# Designing a minibinder against stage II sporulation protein AA

The target was stage II sporulation protein AA from Paenibacillus, also called the anti-sigma F factor antagonist.

Target sequence: MSEQPLQIETRKFPSGMVLKLEGDLSKAAEGKLIAGFEQESELGRSIRFLALDLTKVDYINSGGMAVLIRLARMGSKAGVHTFAWGITPHYEKLFRMVGLTEFMMIYPNEFAVMQRIEALEL

Starting design, an 88-residue minibinder: MTFDEEIDELIYKLEEALEQLENIEKKHKLSKEEKKIIEKFIKGIAESVRILMYMPDNEEGRKSLKILKKKIEILLKEARKYIKKFQN

Folding the sequences together gives this model.
């Protein structure tokens, strides 16, 4: 069944970016999420941090899980610290089961992530 | 097909099967034996994803991927056959 297009709002800062996702996370998101990351790399931009705001993501299907895993693998290979917040305990359990939490650190909110980023920048 | 593309494709197939198995667990009254079988498939699939996430892009990794891919294809074939039992 086709999913609704995911809306992505990007907020950039000197060392990284925050992606605010809204809607259903599915395979359809692959182009926006993966191509955006690849474009930054191809332009010679070296981000250190990638943060995903999943607060307005209502549903993540198998395609969406695969896209997140791909993004986390790409980040890990590039030395990028990846963070996420705003997921339910159900999705956090799924992330942990497949090992995604080893490549994408889950925090309670954006404030906690930004404090961690500040600590890593020191 | 590149190394990373092959891994990405395998992960997608594994996640698709995982979702179907979890849906069966949530939507059906399962016997003790059926729960055990489904949980065994779920564990095998999740472990495969974890191994793929750590696969190095070098000669040893490519050799390991060829072997793992065959095991994954067998696992997926068996899992999909079992899933079909619940689709009618």
């Amino acid at each position: 069944m086709s999913e609704q297009p995911l809306q992505i709002e990007t907020r950039k800062f000197p060392s990284g970016m925050v992606l605010k996702l809204e809607g259903d996370l599915s395979k359809a998101a692959e182009g926006k999420l993966i191509a955006g990351f690849e474009q930054e790399s191809e332009l010679g931009r070296s981000i250190r941090f990638l943060a995903l705001d999943l607060t307005k993501v209502d549903y993540i299907n198998s395609g969406g899980m695969a896209v997140l895993i791909r993004l986390a693998r790409m980040g890990s290979k590039a030395g990028v610290h990846t963070f996420a917040w705003g997921i339910t305990p159900h999705y956090e359990k799924l992330f942990r089961m497949v090992g995604l939490t080893e490549f994408m650190m889950i925090y309670p909110n954006e404030f906690a992530v930004m404090q961690r980023i500040e600590a890593l920048e020191l | 097909m590149t190394f990373d593309e092959e891994i990405d494709e395998l992960i997608y197939k594994l996640e698709e099967a995982l979702e179907q198995l979890e849906n069966i667990e949530k939507k059906h009254k399962l016997s003790k034996e059926e729960k055990k079988i489904i949980e065994k498939f779920i564990k095998g699939i999740a472990e495969s994803v974890r191994i793929l996430m750590y696969m190095p892009d070098n000669e040893e990794g490519r050799k390991s991927l060829k072997i793992l891919k065959k095991k994954i294809e067998i696992l997926l074939k068996e899992a999909r056959k079992y899933i079909k039992k619940f689709q009618n």

The site was mostly helical. It combined a nonpolar patch (target M65, A66, I69, M97, V98, L100 and F103) with basic residues (R70, R73 and K77) and a polar group (Y59, N61 and S62). The binder met it with its first two helices.

Structures and outcomes alike were computed rather than measured, with each outcome reflecting a model's assessment of the predicted interface. Every design was made from, and compared with, the best so far, called the incumbent.

## 1. Positions 42 and 52

With I to V at position 42 and L to A at position 52, binding was predicted to be poorer. These second-helix residues had only grazed target M97 and R73, respectively, yet the new design could not be placed reliably. The smaller side chains may have loosened the binder's own packing, though neither change was tested alone. The starting design remained the incumbent.

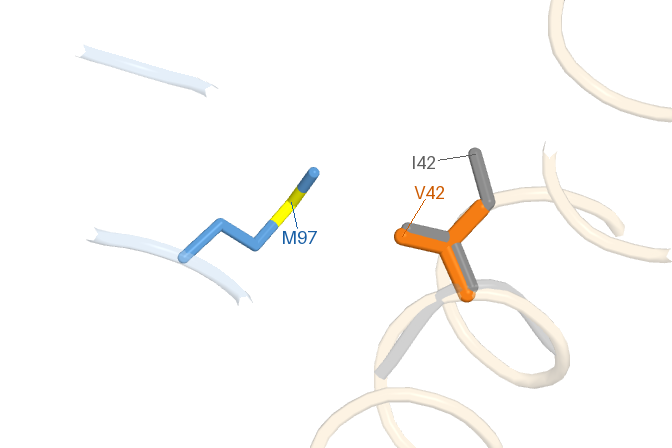
I to V at position 42 is overlaid on the earlier pose, with the old side chain gray, the new one orange and target M97 blue. Dashes in these pictures mark polar contacts in a single prediction; the text goes by what most predictions agree on, which may be fewer bonds.

## 2. Position 22

Scoring E to Q at position 22 suggested far better binding. Before and after, this first-helix residue only brushed target L94 and M97, so the contacts did not explain the gain. Possibly a neutral amide was easier than a charge to accommodate beside nonpolar side chains. Q22 was carried forward.

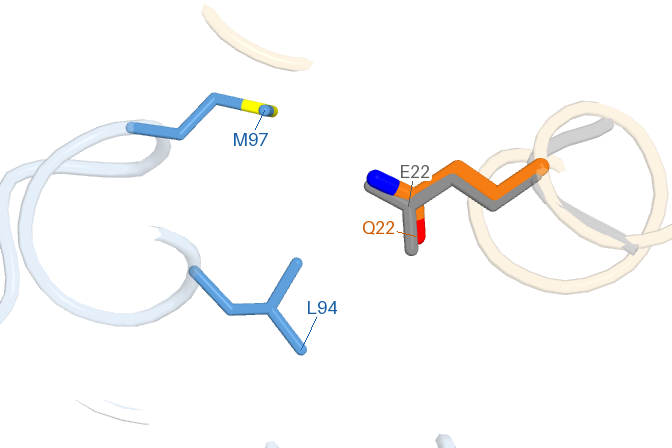
E to Q at position 22 is shown beside target L94 and M97.

## 3. Position 12

In the predictions, Y to H at position 12 appeared to compromise binding severely. The tyrosine, on the first helix, had rested against target K27 and A66. Histidine kept only A66, and binder I11 lost its own contact with that alanine. The smaller, more polar ring probably covered this surface less well, and Y12 stayed.

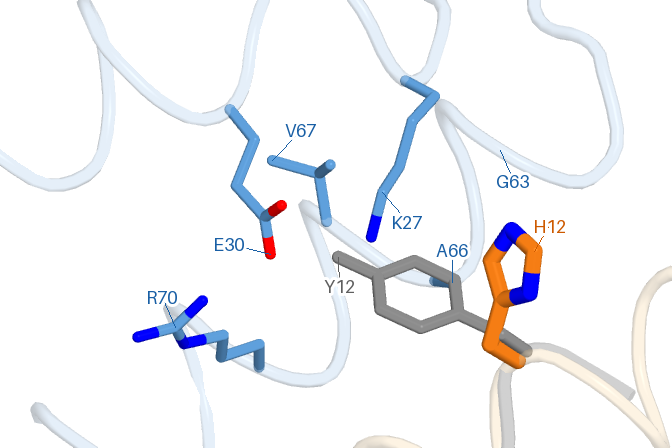
Y to H at position 12 is shown with target K27, G63, A66 and their neighbors.

## 4. Position 19

If E to N at position 19 was made, binding was expected to be far poorer. From the first helix, glutamate had hydrogen-bonded to target Y59 and to both the side chain and backbone of S62. Asparagine, one carbon shorter, still touched S62 but made none of those bonds, presumably for lack of reach. Elsewhere, binder D4 gained packing against target K77, while binder I11 lost target A66. The incumbent stood.

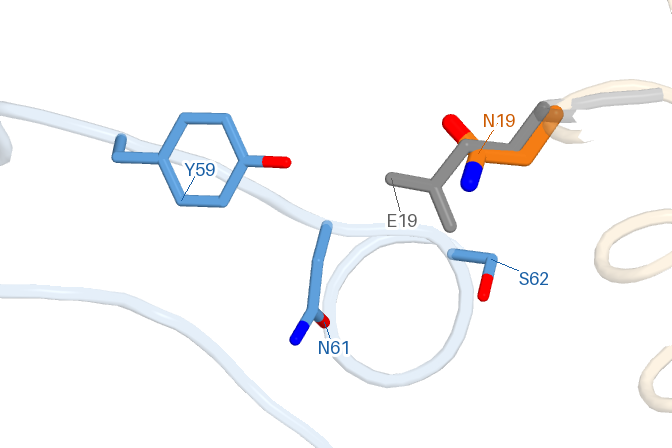
E to N at position 19 is shown with target Y59, N61 and S62.

## 5. Position 18

Scoring L to W at position 18 pointed to much weaker binding. The first-helix leucine had lain against target M97, and with tryptophan no dependable arrangement of the complex emerged. The bulky indole may have been too large for the space, and the change was dropped.

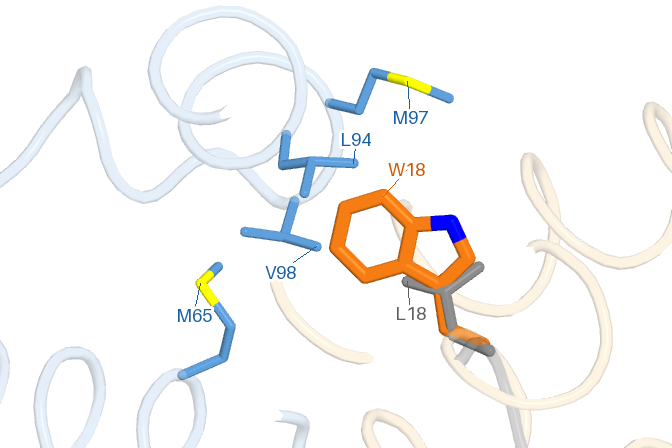
L to W at position 18 is shown among target M65, L94, M97 and V98.

## 6. Position 12

As modelled, Y to G at position 12 appeared to weaken binding greatly. Tyrosine's packing against target K27 and A66 gave way to a faint touch on A66. Glycine also tends to destabilize helices, but together with the histidine result this suggested a need for the large ring itself. Y12 was retained.

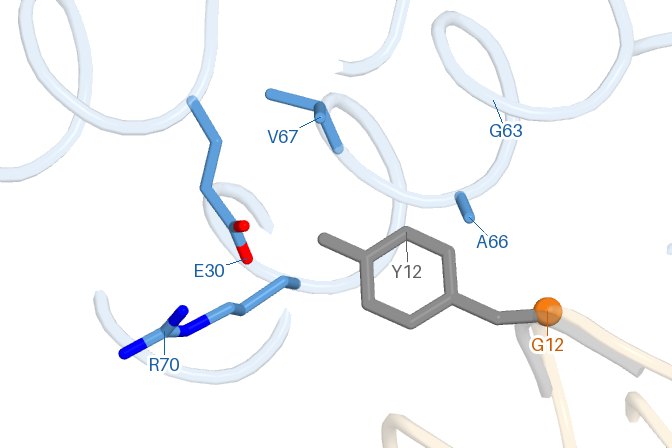
Y to G at position 12 is shown with target E30, G63, A66, V67 and R70.

## 7. Positions 19 and 57

With E to Y at position 19 and D to P at position 57, predicted binding was far poorer. Tyrosine lay against target Y59, N61 and S62 and kept a hydrogen bond to Y59, but lost those to S62. Binder I11 also lost target A66. In a binder loop, D57 had skimmed target K77, whereas proline made no lasting contact. Either the missing bonds or a stiffer loop could have been responsible, and neither change was kept.

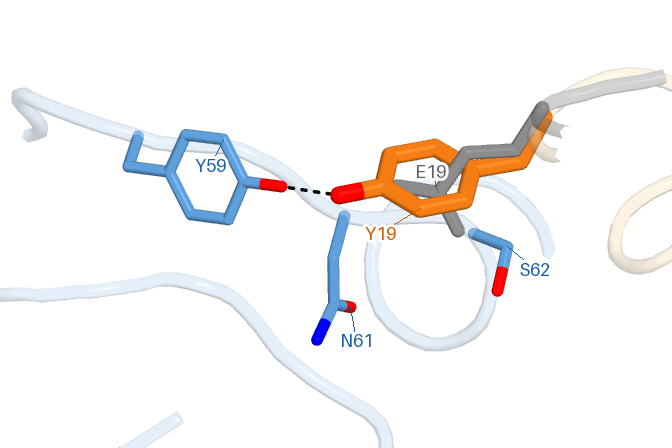
E to Y at position 19 is shown with target Y59, N61 and S62.

## 8. Positions 19 and 27

Scoring E to Q at position 19 with K to E at position 27 suggested better binding. Glutamine, which matches glutamate in length, preserved the hydrogen bonds to target Y59 and S62, backbone included, and added packing against N61. Binder position 27, on the first helix, had no persistent target contact in either form, although reversing its charge could have mattered indirectly. The gain belonged to the pair, and both changes entered the incumbent.

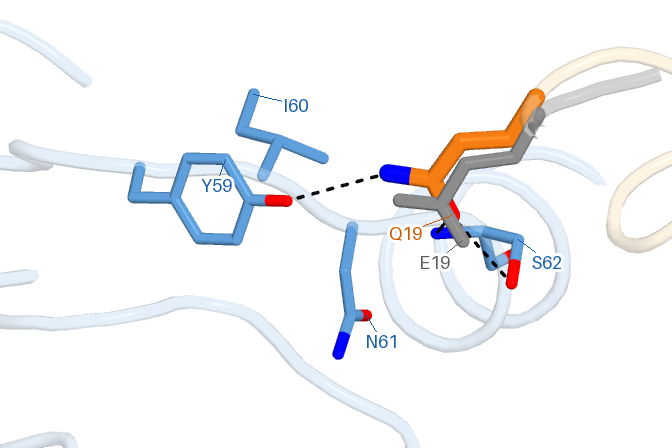
E to Q at position 19 is shown with target Y59, I60, N61 and S62.

## 9. Positions 4 and 16

In the predictions, D to N at position 4 with E to Q at position 16 appeared to damage binding badly. On the first helix, D4 had formed salt bridges with target R73 and K77, while E16 had scarcely reached target S62. The new design had no reliable placement. Losing the charge at position 4 was a plausible cause, but the pair did not isolate it. Both changes were discarded.

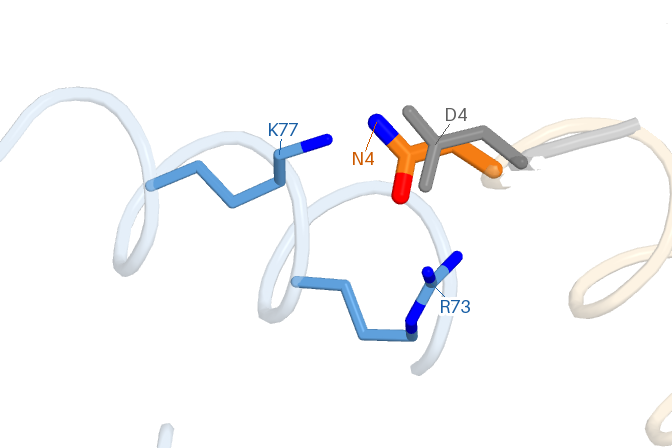
D to N at position 4 is overlaid on the earlier pose beside target R73 and K77.

## 10. Position 50

If R to I at position 50 was made, binding was expected to be much poorer. In the incumbent, this second-helix arginine hydrogen-bonded to the backbone of target M97 and lay against V98 and G99. With isoleucine, the position of the binder became uncertain. A short, nonpolar side chain presumably could not replace arginine's reach and hydrogen bonding, and R50 stayed.

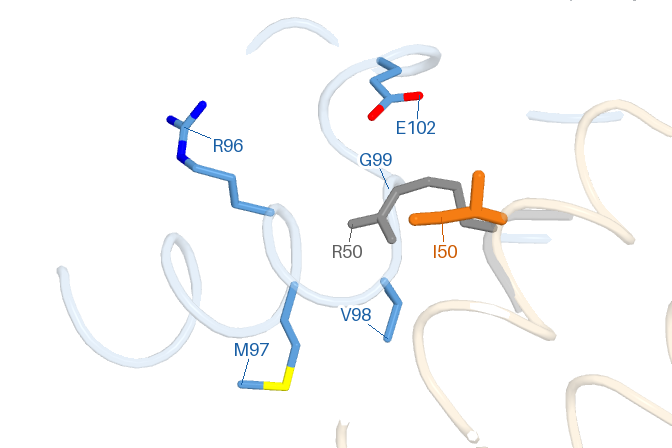
R to I at position 50 is overlaid on the earlier pose with target R96, M97, V98, G99 and E102.

## 11. Position 8

Scoring D to T at position 8 indicated poorer binding. Threonine still leaned on target R70 from the first helix, but aspartate's salt bridges to R70 and R73 were gone, which probably explained the decline. The backbone of binder L52 gained a hydrogen bond to target R73, while binder R50 lost its bond to target M97 and its packing against V98. The incumbent held.

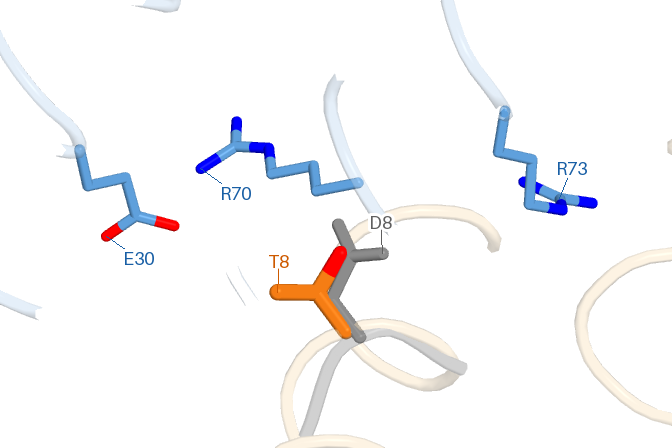
D to T at position 8 is shown with target E30, R70 and R73.

## 12. Position 16

As modelled, E to H at position 16 appeared to be neutral for binding. Both side chains made only glancing contact with target S62, and binder R50 lost its packing against target V98 at no evident cost. This tolerance hinted that position 4 had caused the decline in design 9, though histidine was not the replacement tried there. E16 was kept.

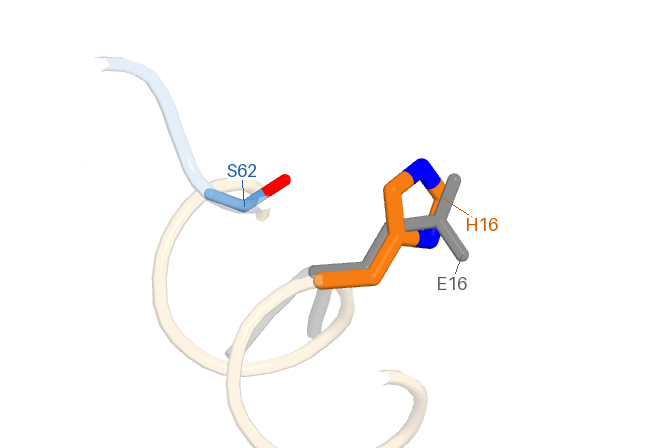
E to H at position 16 is shown beside target S62.

## 13. Position 7

With I to T at position 7, binding was predicted to be far poorer. Both residues sat against target R73 from the first helix. Binder R50 lost target V98, but that had been harmless in design 12, so the contacts left the result unexplained. Isoleucine may have better covered the nonpolar stem of the target arginine, and it was retained.

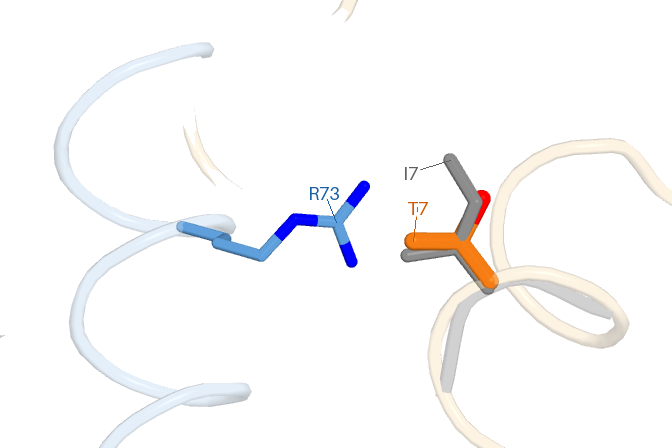
I to T at position 7 is shown beside target R73.

## 14. Positions 4 and 7

Scoring D to W at position 4 with I to D at position 7 suggested much poorer binding. D4 had paired with target R73 and K77, and I7 had rested on R73. Without them, no trustworthy complex was predicted. An acid at position 7 apparently could not compensate, although the two effects were not separated. The incumbent was unchanged.

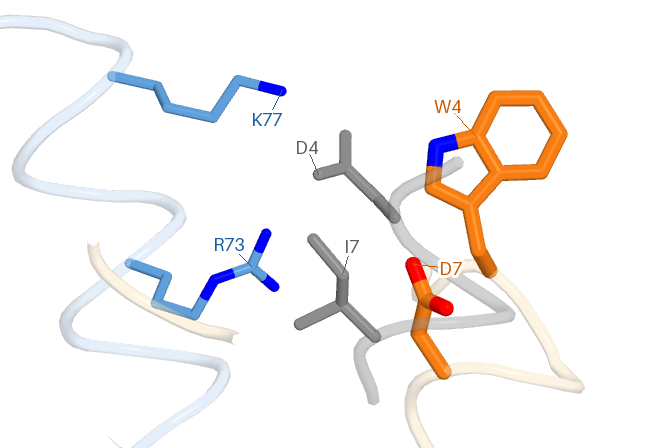
D to W at position 4 and I to D at position 7 are overlaid on the earlier pose with target R73 and K77.

## 15. Position 46

In the predictions, A to I at position 46 appeared to reduce binding sharply. Both residues contacted target M97 from the second helix, but with isoleucine, nearby binder V49 lost its packing against target V98. The larger, branched side chain may have held the helix away from the surface. A46 stayed.

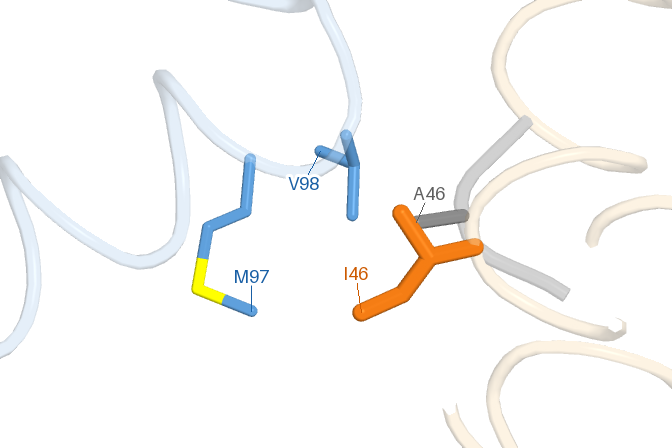
A to I at position 46 is shown with target M97 and V98.

## 16. Position 15

If E to M at position 15 was made, binding was expected to be better. The first-helix glutamate had lain against target S62, M65 and I69 without forming a salt bridge. Methionine kept those contacts and also reached V98. A flexible, uncharged side chain probably suited these largely nonpolar surroundings, and M15 was carried forward.

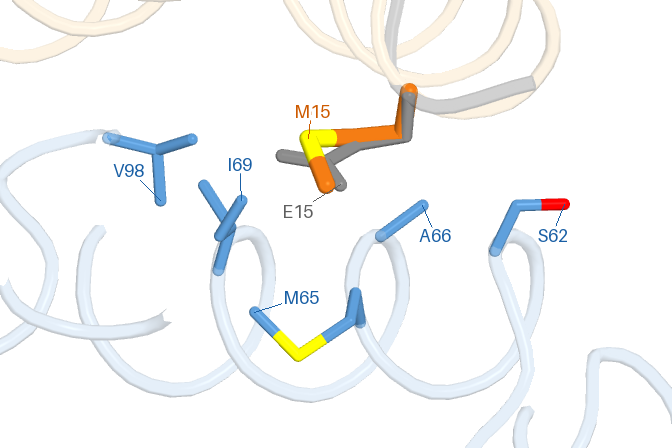
E to M at position 15 is shown with target S62, M65, A66, I69 and V98.

## The resulting design and the target's preferences

Design 16 was the overall best, carrying M15, Q19, Q22 and E27. Its predicted binding was far better than that of the starting design, and its interface was modelled with confidence.

Final sequence: MTFDEEIDELIYKLMEALQQLQNIEKEHKLSKEEKKIIEKFIKGIAESVRILMYMPDNEEGRKSLKILKKKIEILLKEARKYIKKFQN

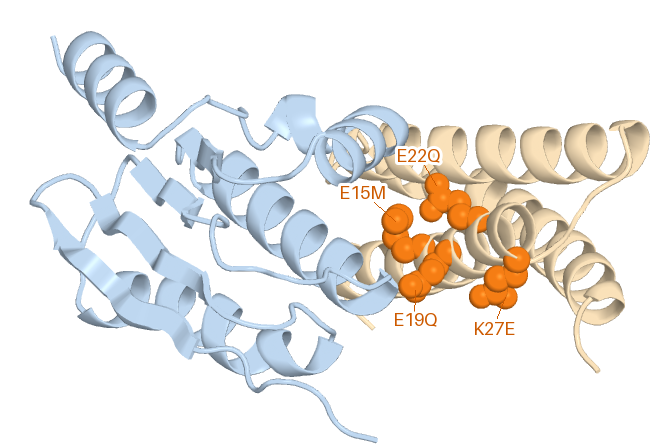
The whole final complex is shown with the target pale blue, the binder pale orange and the side chains that differ from the start as orange spheres.

Opposite target R70, R73 and K77, the predictions favored acids at binder positions 4 and 8, with a nonpolar isoleucine at 7. The evidence was more direct for D8, since D4 was never changed alone. Further along the first helix, they favored tyrosine at 12, methionine at 15, leucine at 18 and a neutral glutamine at 22. At 19, they favored a side chain of glutamine's or glutamate's length that could hydrogen-bond to target Y59 and S62.

On the second helix, they favored a small residue at 46 and a long hydrogen-bond donor at 50, where the final arginine bonded to the backbone of target R96 and paired with E102. Binder I11, V49, M53 and Y54 also carried the interface but were never varied. The predictions argued against removing the acids facing the basic patch, shrinking residues 7, 12 or 19, adding bulk at 18 or 46, and leaving unpaired charges beside the target's nonpolar surface.